Designing a minibinder for a CENP-V/GFA domain protein

A tryptophan near the C-terminus marks this site on a CENP-V/GFA domain-containing protein from Pseudomonadota. An aspartate follows it, and nearby lie a nonpolar patch of strands and a loop bearing arginine and leucine. Every structure and binding effect here is computed, and none is measured.

Target sequence: MTRTHSASCLCGTVTVTLRGEPAARANCHCATCRDFYGTPVLSATAWPPEQVHVEGASATFPHPAKSMSRTYCASCGEIVFGTNRLGMRVVPNSLAARAHGGQLPGDLQPTMHLFYRHRVIDVVDALPKFLDGWDGPTLDDAS

Starting binder, of 73 residues: VSEEDLSKFSPEQLELMLKLAKDNMFGGDEVDLDEIINNDPKMSKKQKKLAFRILRHHAWAFIKMMERRKAAQ

The predicted pose of the binder on its target:
């Protein structure tokens, strides 16, 4: 059974439809995610582009130095996803949470922290905290 | 992405590509995929072109193929 998640930007102009399963679910602590998305931790899901449909008036801002961009509502400015150098759509969890009454659906919940070495805040939870990339050494391994 | 495509790389090259795909799934500031592949002295020009096509357009399919290969071992 193919699942679909639909979420809109704050003003309703842009709607993003996500089909199937995300490729990854994570809290990313890297500096690029922090700087480019304007958040100390980017809690997001990553999707193959063919699983993402966008409707409404959006615009795209290319990163000045890296092979990535962010797509945002042309009216209210909310980032609806970024596109990274792999072509993956990185969708902030705020969109899905808003579409579901302020609760992130279980199938979109993060499973890990990435690049935790670069964190600007500590997060206390049971998720593995990879110091660098996916499936690498964790903070617990360093204890 | 096909098994024929993957056969054009050594096991070490495939593991590098897998690591790059996973590390760049979200941000990956410290892992510059383009620089690492372009500067790899062991990849031919033809291999670099194929690696970029795979990683930029088929990264998720590539990850799934590598996971299947590892599970079969």
């Amino acid at each position: 059974m193919t699942r679909t998640h639909s979420a809109s930007c704050l003003c309703g102009t842009v709607t993003v439809t996500l089909r199937g399963e995300p490729a990854a679910r994570a809290n990313c602590h890297c500096a690029t995610c922090r700087d480019f998305y304007g958040t100390p931790v980017l809690s997001a899901t990553a999707w193959p582009p063919e699983q993402v449909h966008v409707e409404g008036a959006s615009a795209t801002f290319p990163h000045p130095a890296k092979s990535m961009s962010r797509t945002y509502c042309a009216s209210c400015g909310e980032i609806v996803f970024g596109t990274n150098r792999l072509g993956m759509r990185v969708v902030p969890n705020s969109l899905a949470a808003r579409a579901h009454g302020g609760q992130l659906p279980g199938d979109l919940q993060p499973t890990m922290h990435l690049f935790y070495r670069h964190r600007v805040i500590d997060v206390v939870d049971a998720l593995p905290k990879f110091l660098d990339g996916w499936d690498g050494p964790t903070l617990d391994d360093a204890s | 992405v096909s098994e024929e495509d993957l056969s054009k790389f050594s096991p070490e090259q495939l593991e590098l590509m897998l690591k790059l795909a996973k590390d760049n799934m979200f941000g990956g500031d410290e892992v510059d995929l383009d620089e690492i592949i372009n500067n790899d002295p062991k990849m031919s020009k033809k291999q670099k072109k194929l690696a970029f096509r795979i990683l930029r357009h088929h990264a998720w399919a590539f990850i799934k193929m590598m996971e299947r290969r590892k599970a079969a071992q």

At the start, the binder's second helix places Lys22 and Met25 against target Trp134, and the following loop lays Phe26 across the strands. Its fourth helix sets Ala59 beside target Leu86, and Trp60 against target Ala23 and Pro48. Each step mutates the working design, the best binder so far.

The first step is Arg56→Leu in the fourth helix, where the arginine only grazes target Arg85, Leu86 and Gly87. If it goes ahead, the starting design is predicted to be outperformed. Leucine settles against Arg85, although binder Asp32 and Leu33 lose their contacts with that residue. Removing a positive charge beside the target's arginine probably helps, as may offering its hydrocarbon stem a nonpolar partner. Leu56 is carried forward.

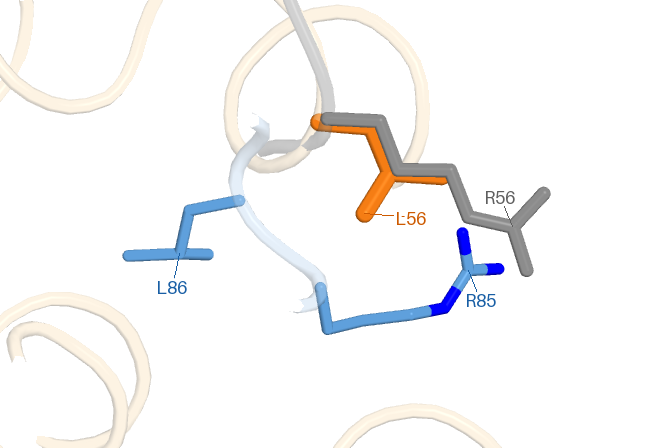
Arg56→Leu near target Arg85 and Leu86, with the old side chain gray, the new one orange and target residues blue. Here and below, any dashes link polar atoms that lie close in one sampled model; the description keeps to bonds found in a majority of the models.

Next is Asn24→His in the second helix. The asparagine lies against target Leu86 and makes a backbone hydrogen bond to target Asn84. The predicted effect is a looser hold. Histidine keeps both contacts, but binder Asp29 loses a hydrogen bond to target Thr32, so the ring may disturb the following loop. The working design stays as it is.

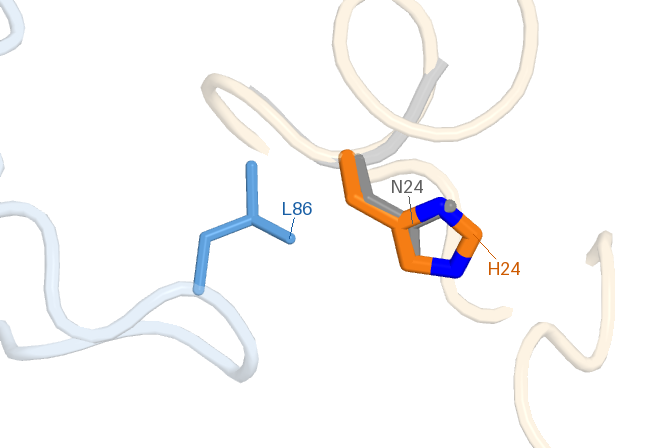
Asn24→His beside target Leu86.

Asp23→Ala trims a second-helix residue that skims target Phe115, Gly133 and Trp134. On this prediction, binding would be about the same. Alanine still brushes Phe115 and Gly133, and binder Lys22 adds contact with target Asp135. The carboxylate seems to contribute little, but its removal is not adopted.

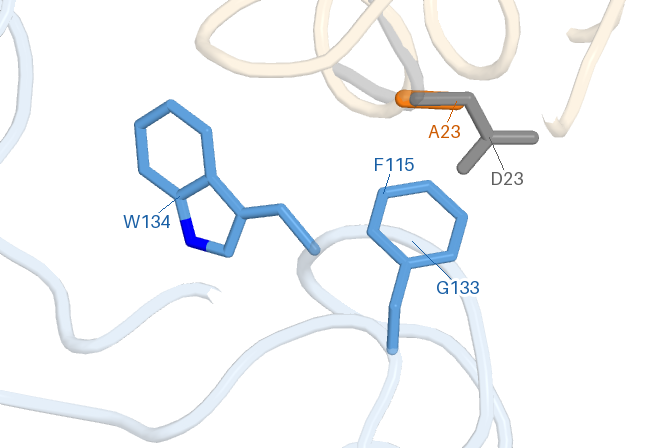
Asp23→Ala near target Phe115, Gly133 and Trp134.

The next step combines Asn24→His, Phe26→Val and Asp29→Gly. Asn24 meets target Asn84 and Leu86, while Phe26 covers a patch including target Ala24, Ala26, Cys28, Ala46, Val90 and Leu114. Asp29 hydrogen-bonds to target Thr32 and touches target Lys66. From what the model says, the combination likely enhances binding. His24 keeps the old contacts, Val26 rests on Leu114 alone, and Gly29 makes a backbone hydrogen bond to Lys66. Binder Glu30 leaves target His118, settles against target Ala31 and gains hydrogen bonds to Thr32. The loop may seat better with smaller side chains, though this step cannot divide the credit. All three mutations join the working design.

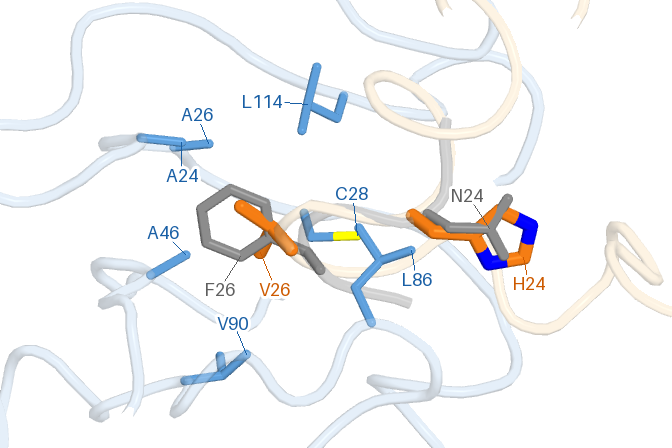
Phe26→Val and Asn24→His among target Ala24, Ala26, Cys28, Ala46, Leu86, Val90 and Leu114.

Asp23→Asn removes the charge from a side chain now in light contact with target Phe115 and Gly133. It weakens predicted binding and is dropped. Asparagine presses against Gly133 and hydrogen-bonds to the backbone of target Trp134, while binder Met25 trades target Ala46 for Leu86 and Val26 leaves target Leu114. The new bond may pull these neighbors out of place.

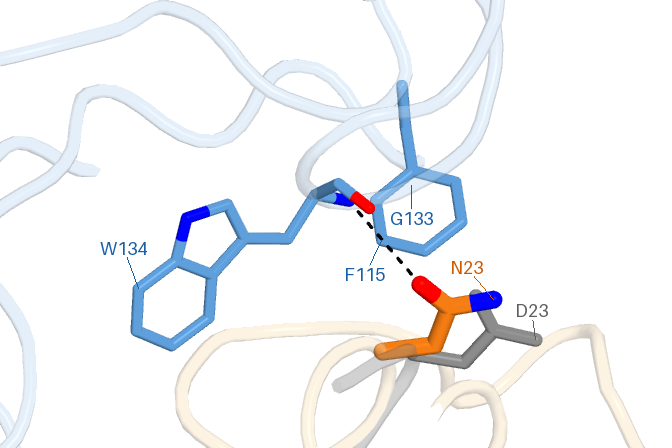
Asp23→Asn with target Phe115, Gly133 and Trp134.

Val26→Leu lengthens the loop residue resting on target Leu114. With this mutation, the working design is expected to be roughly matched. Leucine reaches target Ala44, Thr45, Ala46 and Val90 instead, and binder Trp60 meets target Trp134, but Met25 loses Ala46. One nonpolar fit apparently substitutes for another, and valine stays.

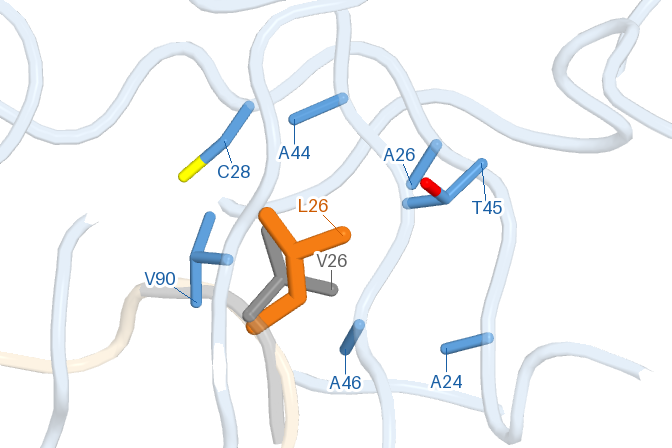
Val26→Leu among target Ala24, Ala26, Cys28, Ala44, Thr45, Ala46 and Val90.

Gly27→Tyr adds a ring where the loop passes lightly over target Cys28, Cys30, Cys33 and Phe115. The modelled hold becomes much looser, so glycine remains. Tyrosine finds target Thr32, Met68 and Asn84, but binder Glu30 loses its contact with target Ala31 and a hydrogen bond to Thr32, and Met25 leaves target Ala46. The loop probably needs glycine's smallness or backbone freedom here.

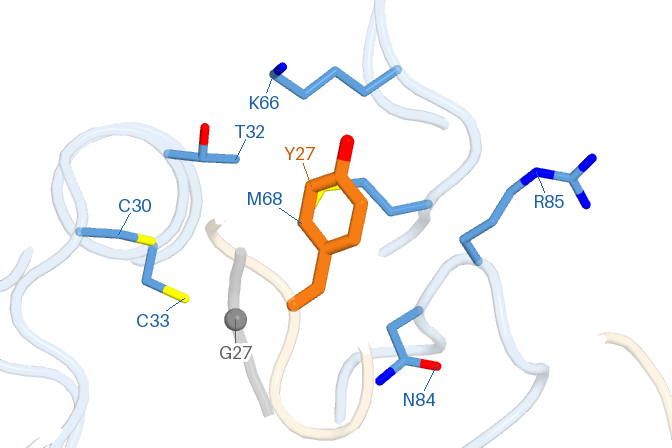
Gly27→Tyr near target Cys30, Thr32, Cys33, Lys66, Met68, Asn84 and Arg85.

Leu55→Lys alters a fourth-helix residue that just reaches target Leu86. This would make predicted binding far weaker, and it is discarded. Lysine makes fuller contact with Leu86, but binder Leu56 parts from target Arg85. A positive charge near that arginine is a plausible cause, and the leucine may also support the binder's own fold.

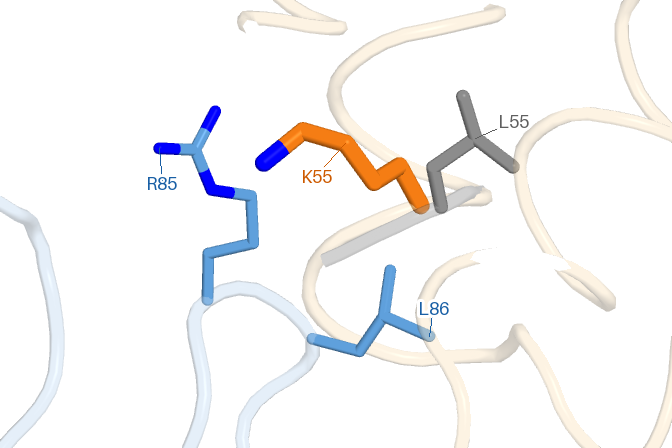
Leu55→Lys beside target Arg85 and Leu86.

Glu30→Leu, Leu33→Pro and Leu56→Met come together. Glu30 hydrogen-bonds to target Ala31 and Thr32, Leu33 in the third helix grazes target Leu86, and Leu56 leans on target Arg85. The model says this set likely diminishes binding greatly, and none of it is kept. Pro33 and Met56 both touch Arg85, while Leu30 turns to target His118 and binder Gly29 loses its bond to target Lys66. Lost hydrogen bonds or a helix strained by proline could each be responsible.

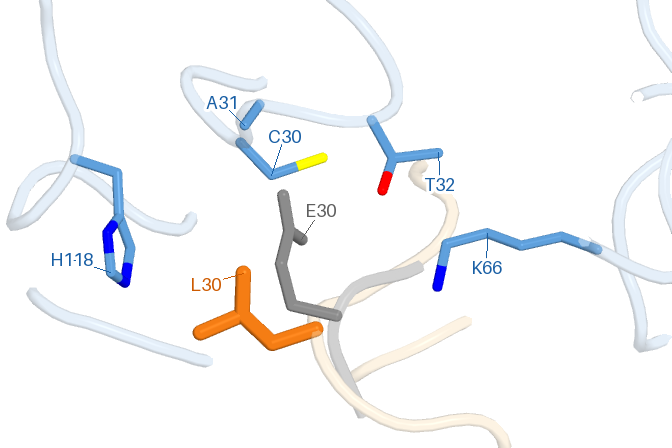
Glu30→Leu with target Cys30, Ala31, Thr32, Lys66 and His118.

Asp23→Met offers a long nonpolar side chain where aspartate brushes target Phe115 and Gly133. It leaves computed binding essentially unchanged. Methionine lies against both residues, but binder Met25 loses target Trp134, perhaps cancelling the gain. Asp23 stays.

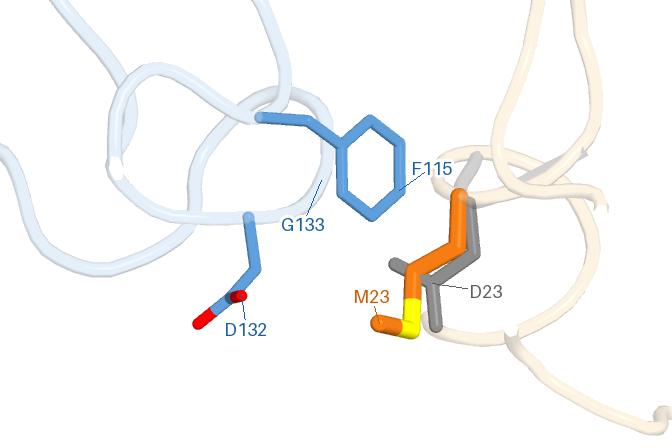
Asp23→Met near target Phe115, Asp132 and Gly133.

Lys22→Tyr replaces the second-helix lysine that lies along target Trp134 and forms a salt bridge with target Asp135. If it goes ahead, the working design is predicted to remain much the better binder. Tyrosine still meets Trp134, but the salt bridge disappears, as does a hydrogen bond from binder Glu30 to target Thr32. Ring contact apparently cannot replace the charge pair.

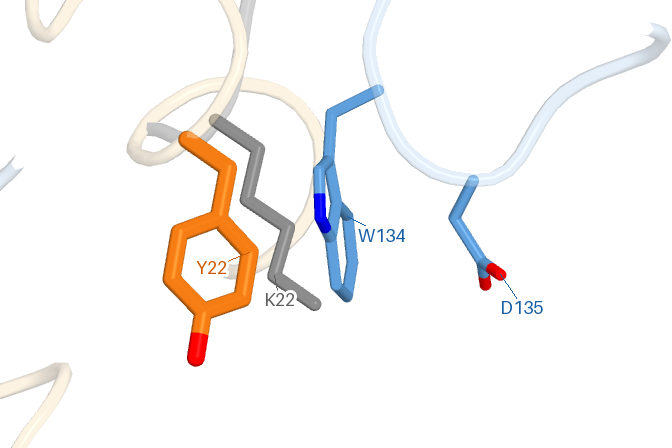
Lys22→Tyr beside target Trp134 and Asp135.

Lys22→Phe puts a purely nonpolar ring in place of the same partner of target Trp134 and Asp135. The expected effect is a far looser hold, so lysine is retained. Phenylalanine touches Trp134, and binder Lys19 and Asp23 gain hydrogen bonds to its backbone. However, Met25 loses Trp134 and target Ala46, and Val26 loses target Leu114. The missing salt bridge, common to both aromatic variants, is the likeliest cause.

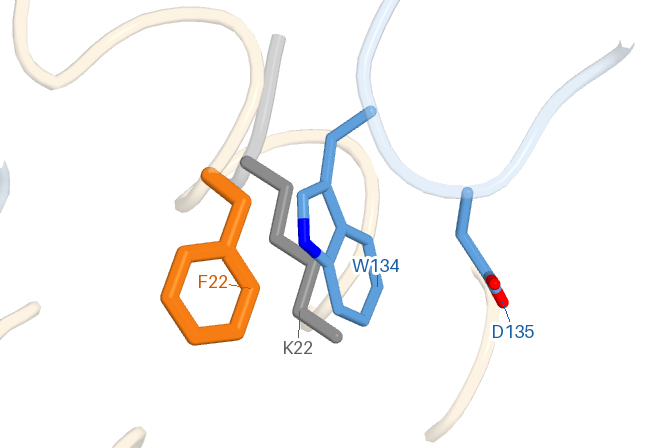
Lys22→Phe beside target Trp134 and Asp135.

Val26→Ala shortens the side chain that meets target Leu114. On this prediction, binding would be much weaker, and valine stays. Alanine only skims the strand patch, and binder Met25 loses target Ala46. Since leucine is tolerated, a lone methyl group probably leaves this space underfilled.

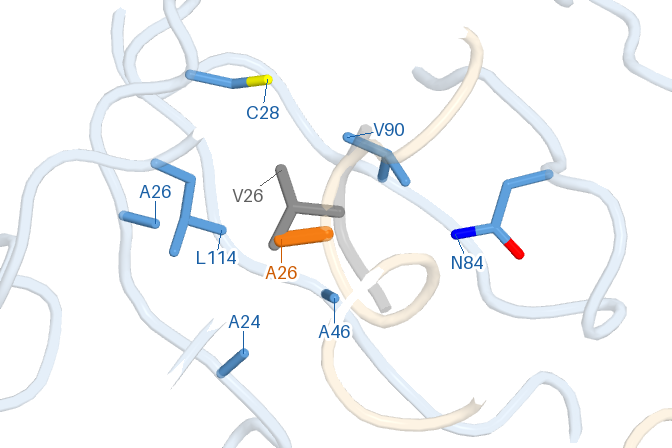
Val26→Ala among target Ala24, Ala26, Cys28, Ala46, Asn84, Val90 and Leu114.

Another step joins Lys22→Ile, Val26→Trp and Gly28→Tyr. Lys22 engages target Trp134 and Asp135, Val26 meets target Leu114, and Gly28 in the loop grazes target Cys30 and Phe115. According to the model, the trio likely diminishes binding sharply, and it is set aside. Ile22 touches target Gly133 through Asp135 without a salt bridge, Trp26 spreads across the strands, and Tyr28 reaches target Lys66. Binder Gly29 and Glu30 lose hydrogen bonds to Lys66 and target Thr32, and Asp23 approaches the like-charged Asp135. Loop crowding and the lost charge may both matter.

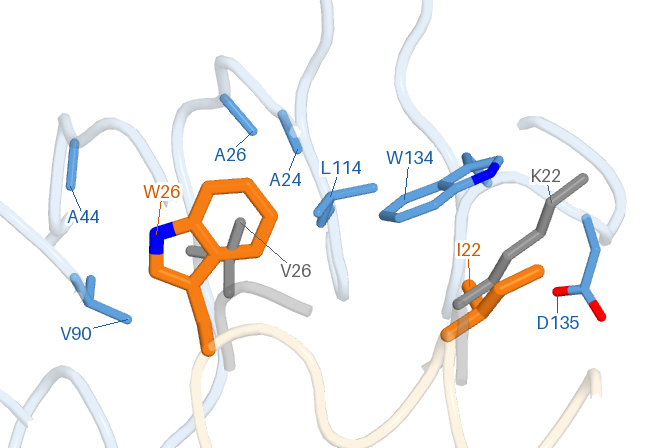
Val26→Trp and Lys22→Ile with target Ala24, Ala26, Ala44, Val90, Leu114, Trp134 and Asp135.

Glu30→Arg reverses the charge of the loop residue hydrogen-bonded to target Ala31 and Thr32. It greatly weakens predicted binding and is not kept. Arginine finds no stable partner, and binder Gly29 loses its bond to target Lys66. A carboxylate can accept hydrogen bonds from the backbone of this short target helix, whereas arginine's side chain cannot and may also be repelled by Lys66.

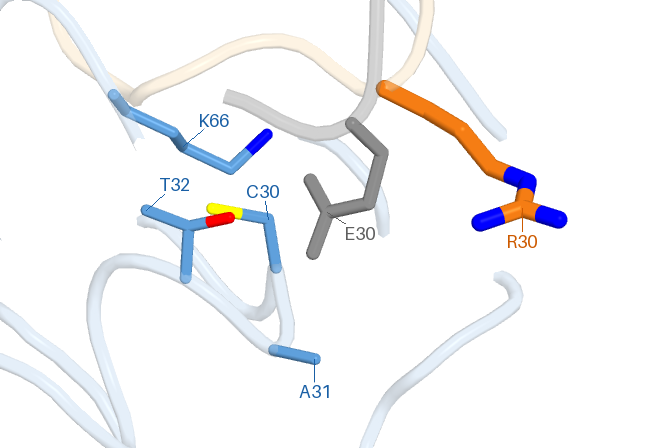
Glu30→Arg near target Cys30, Ala31, Thr32 and Lys66.

Ala21→Val, Glu30→Asp and Leu56→Phe are tested together. Ala21 in the second helix brushes target Leu86, Glu30 bonds to target Ala31 and Thr32, and Leu56 rests against target Arg85. If they go ahead, the working design is expected to remain the better binder. Each replacement keeps its predecessor's partners. Binder Asp23 gains a hydrogen bond to the backbone of target Trp134 and Val26 loses target Leu114, echoing the Asn23 variant, but the contacts single out no mutation.

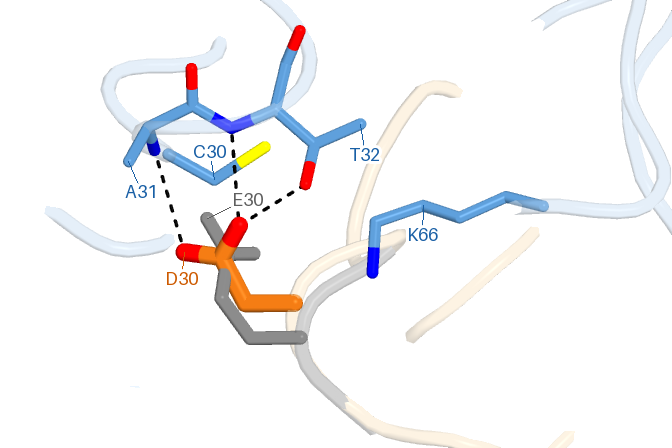
Glu30→Asp near target Cys30, Ala31, Thr32 and Lys66.

Gly29→Asp restores the starting residue where glycine makes a backbone hydrogen bond to target Lys66. The predicted hold is neither tighter nor looser, and glycine stays. Aspartate contacts target Thr32 and Met68 instead, while binder Val26 and Glu30 slip from target Leu114 and Ala31. Since Gly29 is dispensable and His24 alone was unfavorable, Phe26→Val probably drives the earlier combined gain.

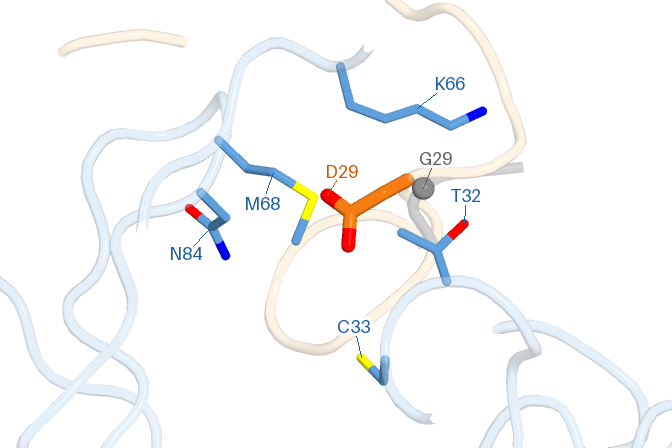
Gly29→Asp with target Thr32, Cys33, Lys66, Met68 and Asn84.

His24→Ile changes the residue that touches target Leu86 and hydrogen-bonds to target Asn84. On this prediction, binding would be little different, so histidine remains. Isoleucine keeps both contacts and fits more closely against Asn84, though binder Gly29 and Glu30 lose hydrogen bonds to target Lys66 and Ala31. The bond to Asn84 uses the binder's backbone, which likely explains why it survives every side chain tried.

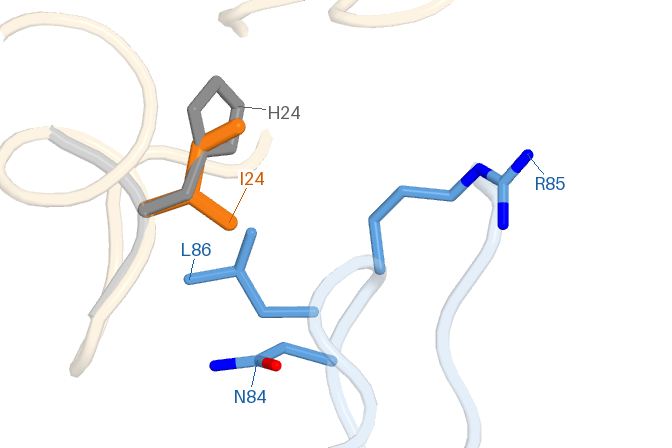
His24→Ile beside target Asn84, Arg85 and Leu86.

The best design overall carries Asn24→His, Phe26→Val, Asp29→Gly and Arg56→Leu. It is predicted to bind far better than the start, with a confidently modelled interface.

Final sequence: VSEEDLSKFSPEQLELMLKLAKDHMVGGGEVDLDEIINNDPKMSKKQKKLAFRILLHHAWAFIKMMERRKAAQ

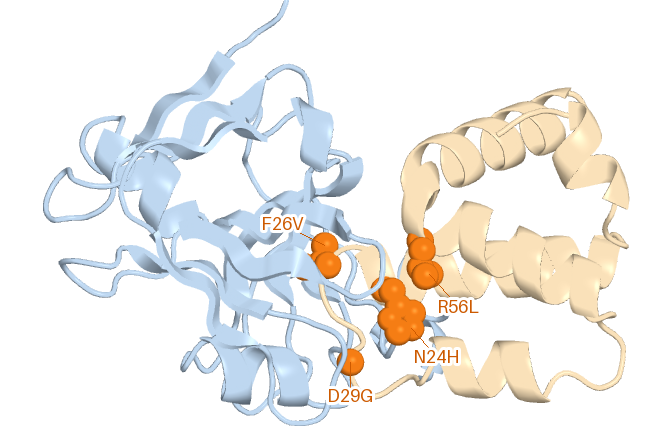
The whole final complex, with the target pale blue, the binder pale orange and side chains that differ from the start as orange spheres.

The predictions favor a binder with lysine at 22 to pair with target Asp135 and lie along Trp134, a medium aliphatic side chain such as valine or leucine at 26, and glycine at 27. They favor glutamate at 30 for target Ala31 and Thr32, and leucines at 55 and 56 beside target Arg85 and Leu86. Binder Met25, Ala59, Trp60 and Asp34, which forms a salt bridge with Arg85, also carry the modelled interface but are never varied. Positions 23, 24 and 29 allow some latitude, though asparagine at 23 is unfavorable, as is histidine at 24 while Phe26 remains. The predictions argue against aromatic rings at 22 or 27, alanine at 26 and positive charge at 30, 55 or 56, and they give little reward for added contact that displaces its neighbors.